Biochemist: The target is a putative cold-shock DNA-binding protein, with this sequence: MFRLNADQGLKGLFIYTIFYFFMATGKVKWFNTQKGFGFIVQEDNKDLFVHFKDVLGGIESLKENDIVEFEVAEGRKGLQAVNVKKV

The starting nanobody is: EVQLVESGGGLVQPGGSLRLSCAASGFNFEVKYMSWVRQAPGKGLEWVATIFPDGGKTDYVDSVQGRFTISRDNAKKSLYLQMNSLRAEDTAVYYCARVLKGRSLRKVKITKRGQGTLVTVSS

Backbone model:
């Protein structure tokens, strides 16, 4: 088993720990293709905003109930999903 | 509170079979990659298998390939491990684990695991 070495950041950055990314997952709650945004239900049942520009494969690649992988990033109005792709 | 509760372990002879179950609660089970990991006496944790949130893809450590089958029932919030053709080296405590997937199903980070269920394979 291989672990992410996030604790190494406290002792200075180790370049090779950057190569071990773990994506978050969630389920598309709804996505409004006319307005270009939607929400993802996360593992803790909290909703996370997603804008169409952050969906890999474009606005029509996501449907309600699709399981997606994404990164959580800070946006202008709080946390949002980026680099979203269907699993 | 997040809980994972394993069951189904026991004593079995070589060549036998066991089915492990894991009941999950306190989180949105259907969106998570899930794994089985095990710890043999005196050894570290070994990854055994990982399954996609929808159950559509799986992967296994080489030593159990073709003998073990990971599965899930999202409606029942349950994870399973069917273990066939058991060998003495399969003796371990087996843990159900909620994980983050890295670049492959073999590269996972455990975010929660249960207390485990003991499987003993002995004559």
């Amino acid at each position: 088993m291989f672990r992410l070495n996030a604790d190494q950041g406290l002792k200075g950055l180790f370049i090779y720990t950057i190569f071990y990314f773990f994506m978050a997952t969630g389920k598309v709650k709804w996505f409004n293709t006319q307005k270009g945004f939607g929400f993802i239900v996360q593992e803790d049942n909290k909703d996370l905003f997603v804008h169409f520009k952050d969906v890999l494969g474009g606005i029509e690649s996501l449907k309600e109930n699709d399981i997606v992988e994404f990164e959580v990033a800070e946006g202008r109005k709080g946390l949002q999903a980026v680099n979203v792709k269907k699993v | 509170e997040v809980q994972l509760v394993e069951s189904g372990g026991g004593l079995v002879q070589p060549g036998g079979s066991l089915r492990l179950s894991c009941a999950a609660s306190g989180f949105n089970f259907e969106v998570k990659y899930m794994s089985w990991v095990r710890q043999a006496p005196g050894k570290g944790l070994e990854w055994v298998a990982t399954i996609f949130p929808d159950g559509g893809k799986t992967d296994y450590v080489d030593s159990v390939q073709g003998r073990f089958t990971i599965s899930r029932d999202n409606a029942k919030k349950s994870l399973y491990l069917q273990m066939n053709s058991l060998r003495a080296e399969d003796t371990a405590v087996y843990y159900c684990a909620r994980v983050l997937k890295g670049r492959s199903l073999r590269k996972v980070k455990i975010t929660k695991r249960g207390q485990g269920t003991l499987v003993t394979v002995s004559s």

Structural biologist: None of these binders has been made or assayed, so structures and binding effects alike are predictions.

Biochemist: Numbering sequentially along each chain, what does the nanobody mutant N28F/L100I do?

Structural biologist: N28 in CDR1 hydrogen-bonds to the target backbone at Q42 and E43, while L100 in CDR3 rests against target F22. The mutant is predicted to bind far worse, with no reliable pose. Phenylalanine cannot replace asparagine's side-chain hydrogen bond, which may contribute.

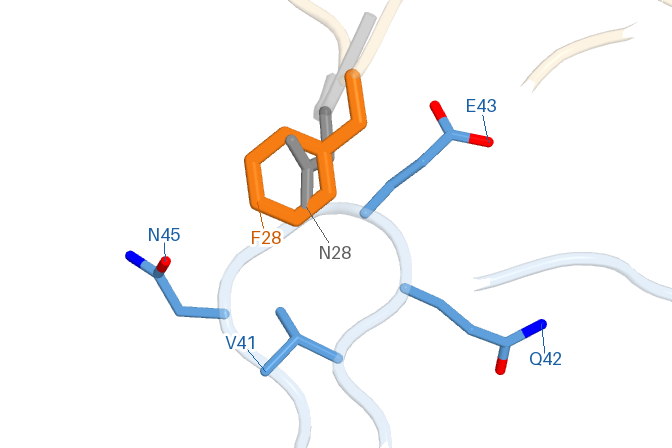
N28F is shown with the old side chain gray, the new one orange, and target V41, Q42, E43 and N45 blue. Here and below, any dashes link polar atoms that lie close in one sampled model; the discussion ignores those that don't recur across predictions.

Biochemist: What about V31T/L100Y?

Structural biologist: V31 makes a backbone hydrogen bond to target T25 and nestles against target G26, K27 and E43; L100 meets target F22. This pair is predicted to bind much worse, and its placement is uncertain. Threonine may be too polar for valine's niche, or tyrosine may fit poorly.

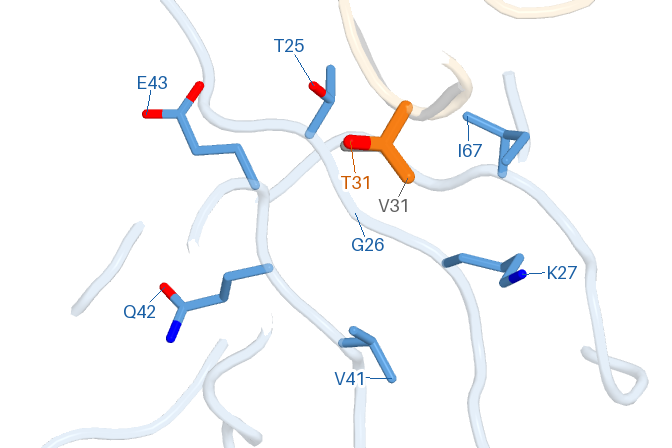
V31T is overlaid beside target T25, G26, K27 and E43.

Biochemist: And K101P/V108Y, both in CDR3?

Structural biologist: K101 forms a salt bridge with target E69, whereas V108 only grazes target F22. The mutant is predicted to bind far worse. No convincing complex emerges, but proline removes the charge and constrains the backbone, either of which could hurt.

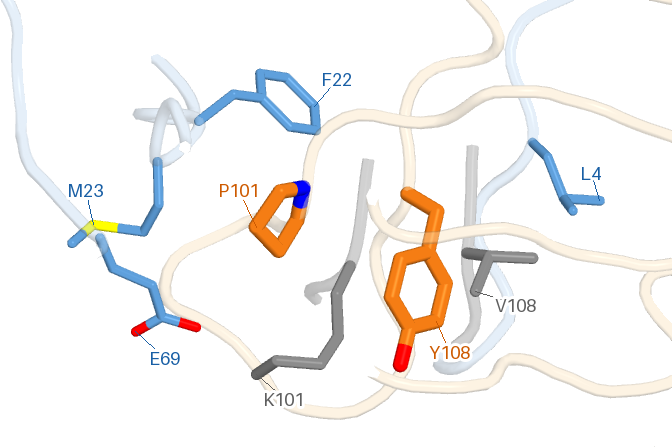
K101P/V108Y appears with target L4, F22, M23 and E69.

Biochemist: How does V31I/F52M fare?

Structural biologist: V31 lies along the target's T25 to K27 strand, and F52 in CDR2 leans on target V87. Both stay hydrophobic, yet the mutant is predicted to bind worse. Its contacts are unresolved, though shape may matter here as well as hydrophobicity.

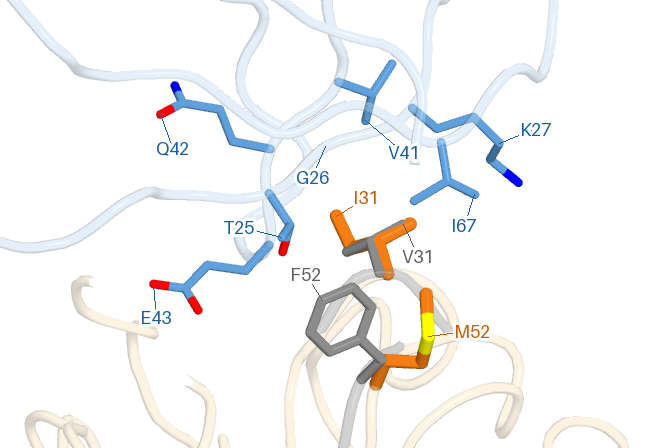
V31I/F52M is drawn with target T25, G26, K27, E43 and I67.

Biochemist: What happens with Y33W/L100R?

Structural biologist: Y33 in CDR1 covers target T25 and hydrogen-bonds to target E69; L100 touches target F22. With both replaced, the nanobody is predicted to bind much worse and cannot be placed reliably. Losing the tyrosine hydroxyl is one possible cause, but the two effects are entangled.

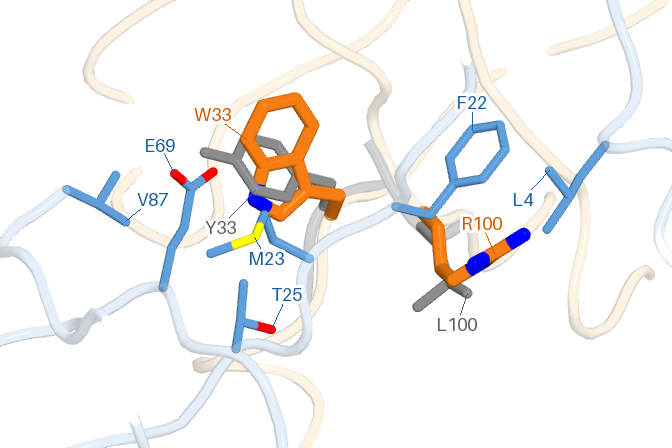
Y33W/L100R is overlaid near target F22, M23, T25 and E69.

Biochemist: And Y33W/K101R?

Structural biologist: Y33 and K101 both engage target E69, by hydrogen bond and salt bridge respectively. This mutant is also predicted to bind far worse, without a dependable pose. Arginine keeps the charge, so the geometry around that glutamate may matter too.

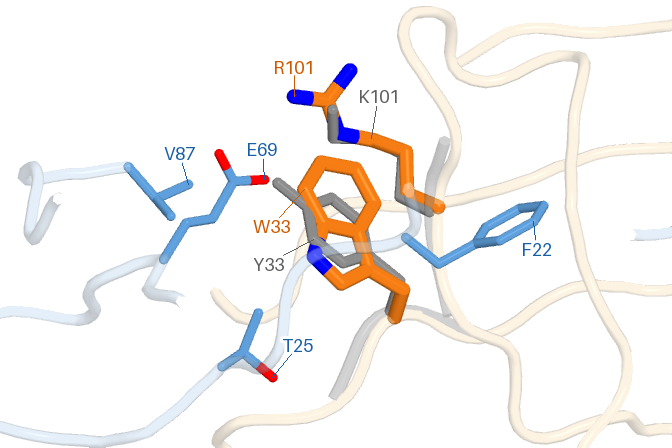
Y33W/K101R is overlaid with target F22, T25, E69 and V87.

Biochemist: What of Y33W/V108P?

Structural biologist: Y33 contacts target T25 and E69, and V108 brushes target F22. Again the mutant is predicted to bind far worse, with uncertain contacts. Y33W fares badly beside three different partners, which casts suspicion on the bulkier ring, although it never appears alone.

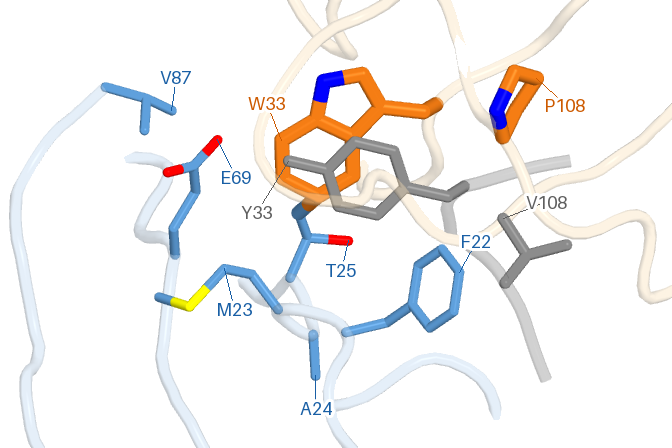
Y33W/V108P is shown among target F22, M23, T25 and E69.

Biochemist: How about F52W/K109V?

Structural biologist: F52 sits against target V87, and K109 in CDR3 against target F22. The result is predicted to bind much worse, and no clear arrangement emerges. Tryptophan might crowd its site, or valine might lack the reach of lysine's long hydrocarbon stem.

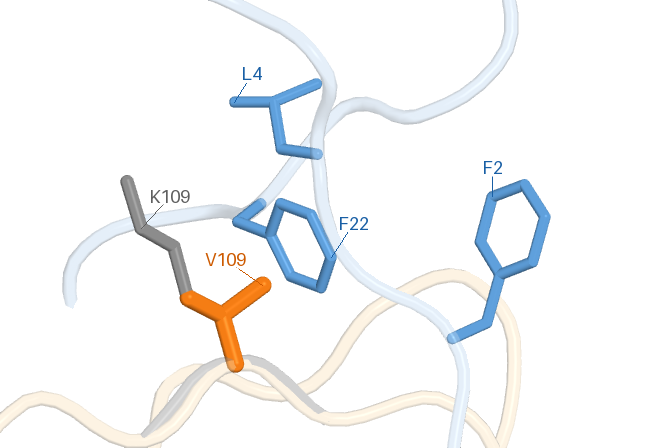
K109V is overlaid beside target F2, L4 and F22.

Biochemist: What does K101G/V108P do?

Structural biologist: K101 pairs with target E69, while V108 skims target F22. This mutant is predicted to bind far worse. Without a trustworthy pose, I can only infer that losing the charge or altering the loop's flexibility is costly.

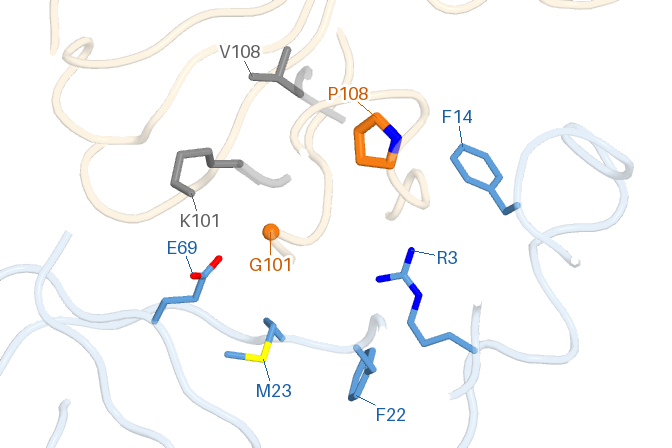
K101G/V108P appears with target F22, M23 and E69.

Biochemist: And Y33Q/K101E?

Structural biologist: These replace the two partners of target E69. The mutant is predicted to bind far worse, with no settled placement. A glutamate at 101 could repel that target residue, and glutamine lacks the ring that covers target T25. The starting design remains the current lead.

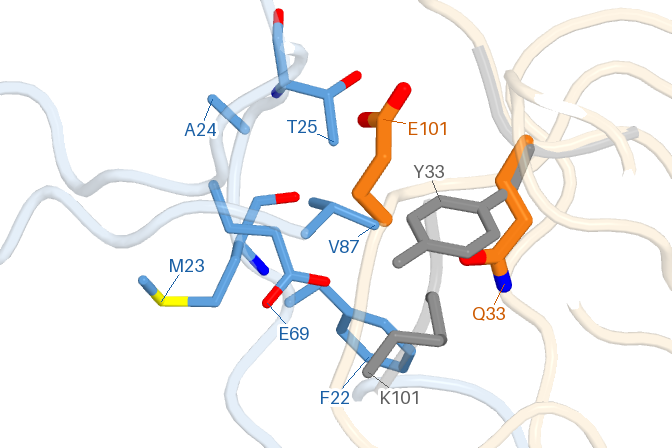
Y33Q/K101E is overlaid near target F22, T25 and E69.

Biochemist: What about F52Y/D54N in CDR2?

Structural biologist: F52 touches target V87, and D54 has no consistent partner. This mutant is predicted to bind better and becomes the current lead. Y52 keeps the contact, while N54 packs against target V87 and hydrogen-bonds to its backbone. P53 also reaches that valine, V31 meets target I67, and K101 gains a backbone hydrogen bond with target M23, though N28 lets go of target Q42 and E43. Since V87 ends the target chain, removing a negative charge near the terminal carboxylate may help, but neither substitution is isolated.

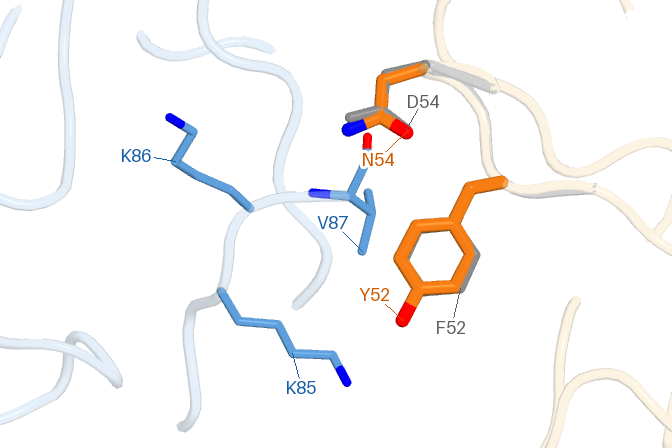
F52Y/D54N is overlaid beside target K85, K86 and V87.

Biochemist: On that background, what does Y52V/P53F do?

Structural biologist: Both original residues contact target V87, and P53 also meets target I67. Compared with the current lead, the mutant is predicted to bind far worse, and its pose is unreliable. Moving the aromatic bulk while removing proline's rigidity may distort CDR2.

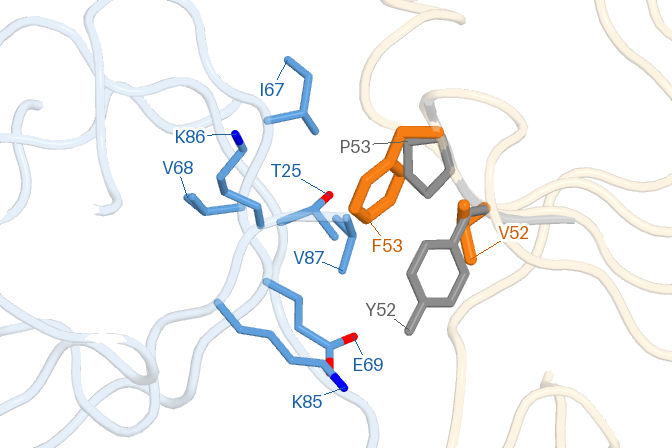
Y52V/P53F is overlaid with target I67, E69 and V87.

Biochemist: And F27Y/K32T in CDR1?

Structural biologist: The binder's F27 makes no lasting contact, while K32 forms a salt bridge with target E43. The pair is predicted to bind better, so both join the current lead. The pose shifts, Y27 and T32 both rest against target E43, and N28 regains its hydrogen bonds to target Q42 and E43. In exchange, target V87 loses its P53 contact and its hydrogen bonds with N54. A closer CDR1 fit may outweigh the lost salt bridge, though either substitution could be responsible.

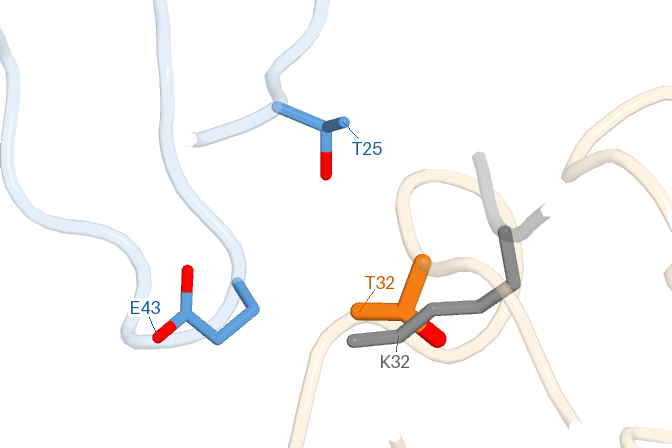
K32T is drawn with target T25 and E43.

Biochemist: How does L100R/K107L fare?

Structural biologist: L100 lies against target F22, which K107 scarcely reaches. This mutant is predicted to bind better and becomes the current lead. R100 stretches along target F22, M23 and A24 and forms a salt bridge with target E43, as the binder's R98 now does too. L107 settles against target Y20 and F22. Meanwhile Y27 eases away from target E43, and hydrogen bonds from N28 to target N45 and K101 to target M23 disappear.

Arginine plausibly supplies both packing and charge, while leucine suits the aromatic patch. L100R also occurs in the unfavorable Y33W/L100R, so its partner substitution or the background seems to matter.

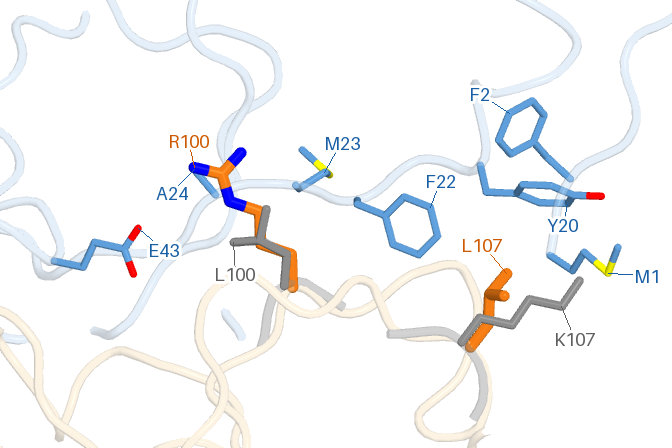
L100R/K107L appears with target Y20, F22, M23, A24 and E43.

Biochemist: What happens with V31R/K101Y?

Structural biologist: V31 hydrogen-bonds through its backbone to target T25 and touches target G26 and E43; K101 pairs with target E69. The mutant is predicted to bind much worse, with no credible pose. Arginine may overfill valine's space, and tyrosine cannot preserve the salt bridge.

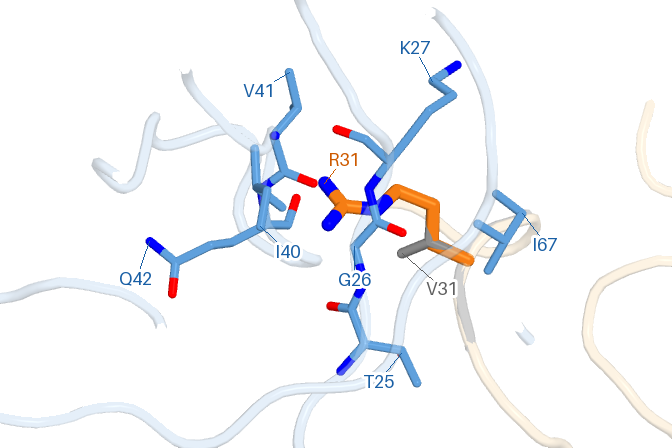
V31R is overlaid near target T25, G26, K27 and I67.

Biochemist: And Y27K/K109T?

Structural biologist: Y27 now only brushes target E43, and K109 rests on target F22. This combination is predicted to bind far worse. The binder's new K27 grazes target N45, and T109 contacts target L4 and F22. N28 loses its backbone hydrogen bond with target E43 but gains a hydrogen bond to target N45, while K101 recovers its bond with target M23. These mixed changes do not explain so large a drop.

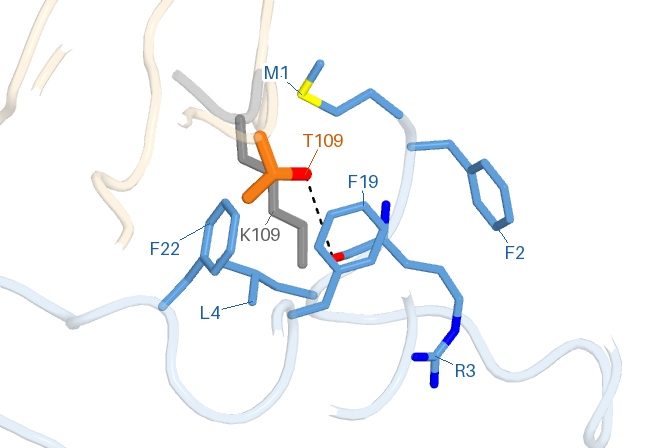
K109T is shown with target L4, F19 and F22.

Biochemist: What about E30D/K109R?

Structural biologist: E30 in CDR1 forms a salt bridge with target K27, and K109 meets target F22. The mutant is predicted to bind about as well as the current lead, which stays unchanged. D30 loses the bridge and just skims target I67, while R109 still touches target F22. The bridge may be dispensable, or arginine may offset its loss.

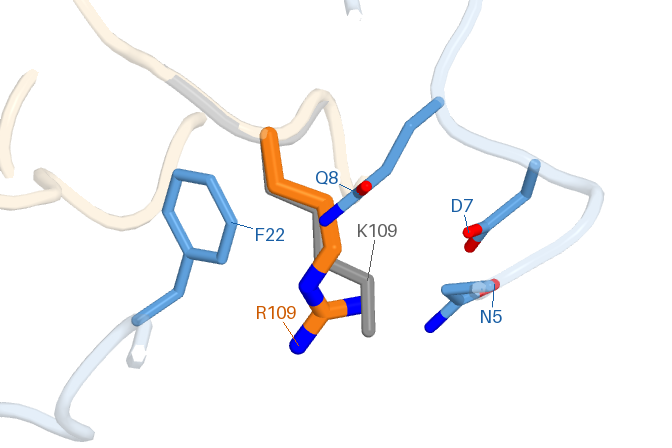
K109R is overlaid beside target N5, D7, Q8 and F22.

Biochemist: Which design ranks highest overall?

Structural biologist: The one carrying F27Y/K32T/F52Y/D54N/L100R/K107L, which has a confidently modelled interface and is predicted to bind far better than the start. Its sequence is: EVQLVESGGGLVQPGGSLRLSCAASGYNFEVTYMSWVRQAPGKGLEWVATIYPNGGKTDYVDSVQGRFTISRDNAKKSLYLQMNSLRAEDTAVYYCARVRKGRSLRLVKITKRGQGTLVTVSS

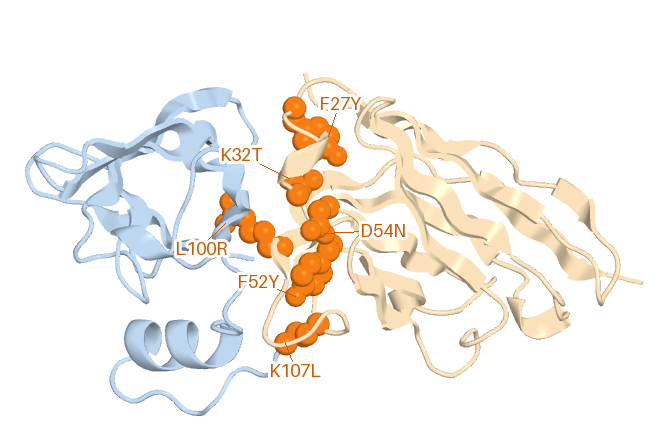
The whole complex shows the target in pale blue and the binder in pale orange, with side chains that differ from the start as orange spheres.

Biochemist: So what does this target want from a binder?

Structural biologist: The predictions favor complementing two target glutamates: R98 and R100 bring positive charge to E43, with a small T32 alongside, while K101 and the Y33 hydroxyl engage E69. They also favor a hydrogen-bonding N28 at the backbone of target Q42 and E43, and a compact V31 against target T25 and G26. The target's aromatic patch at Y20 and F22 suits the binder's L107 and long side chains at 100 and 109. In CDR2, the preferred arrangement is tyrosine at 52 against target V87, proline at 53 against target I67, and a neutral asparagine at 54.

They disfavor mutants with larger or polar residues at binder position 31, tryptophan or glutamine at 33, or replacements for K101. Because the substitutions come in pairs, each single-position preference remains an inference.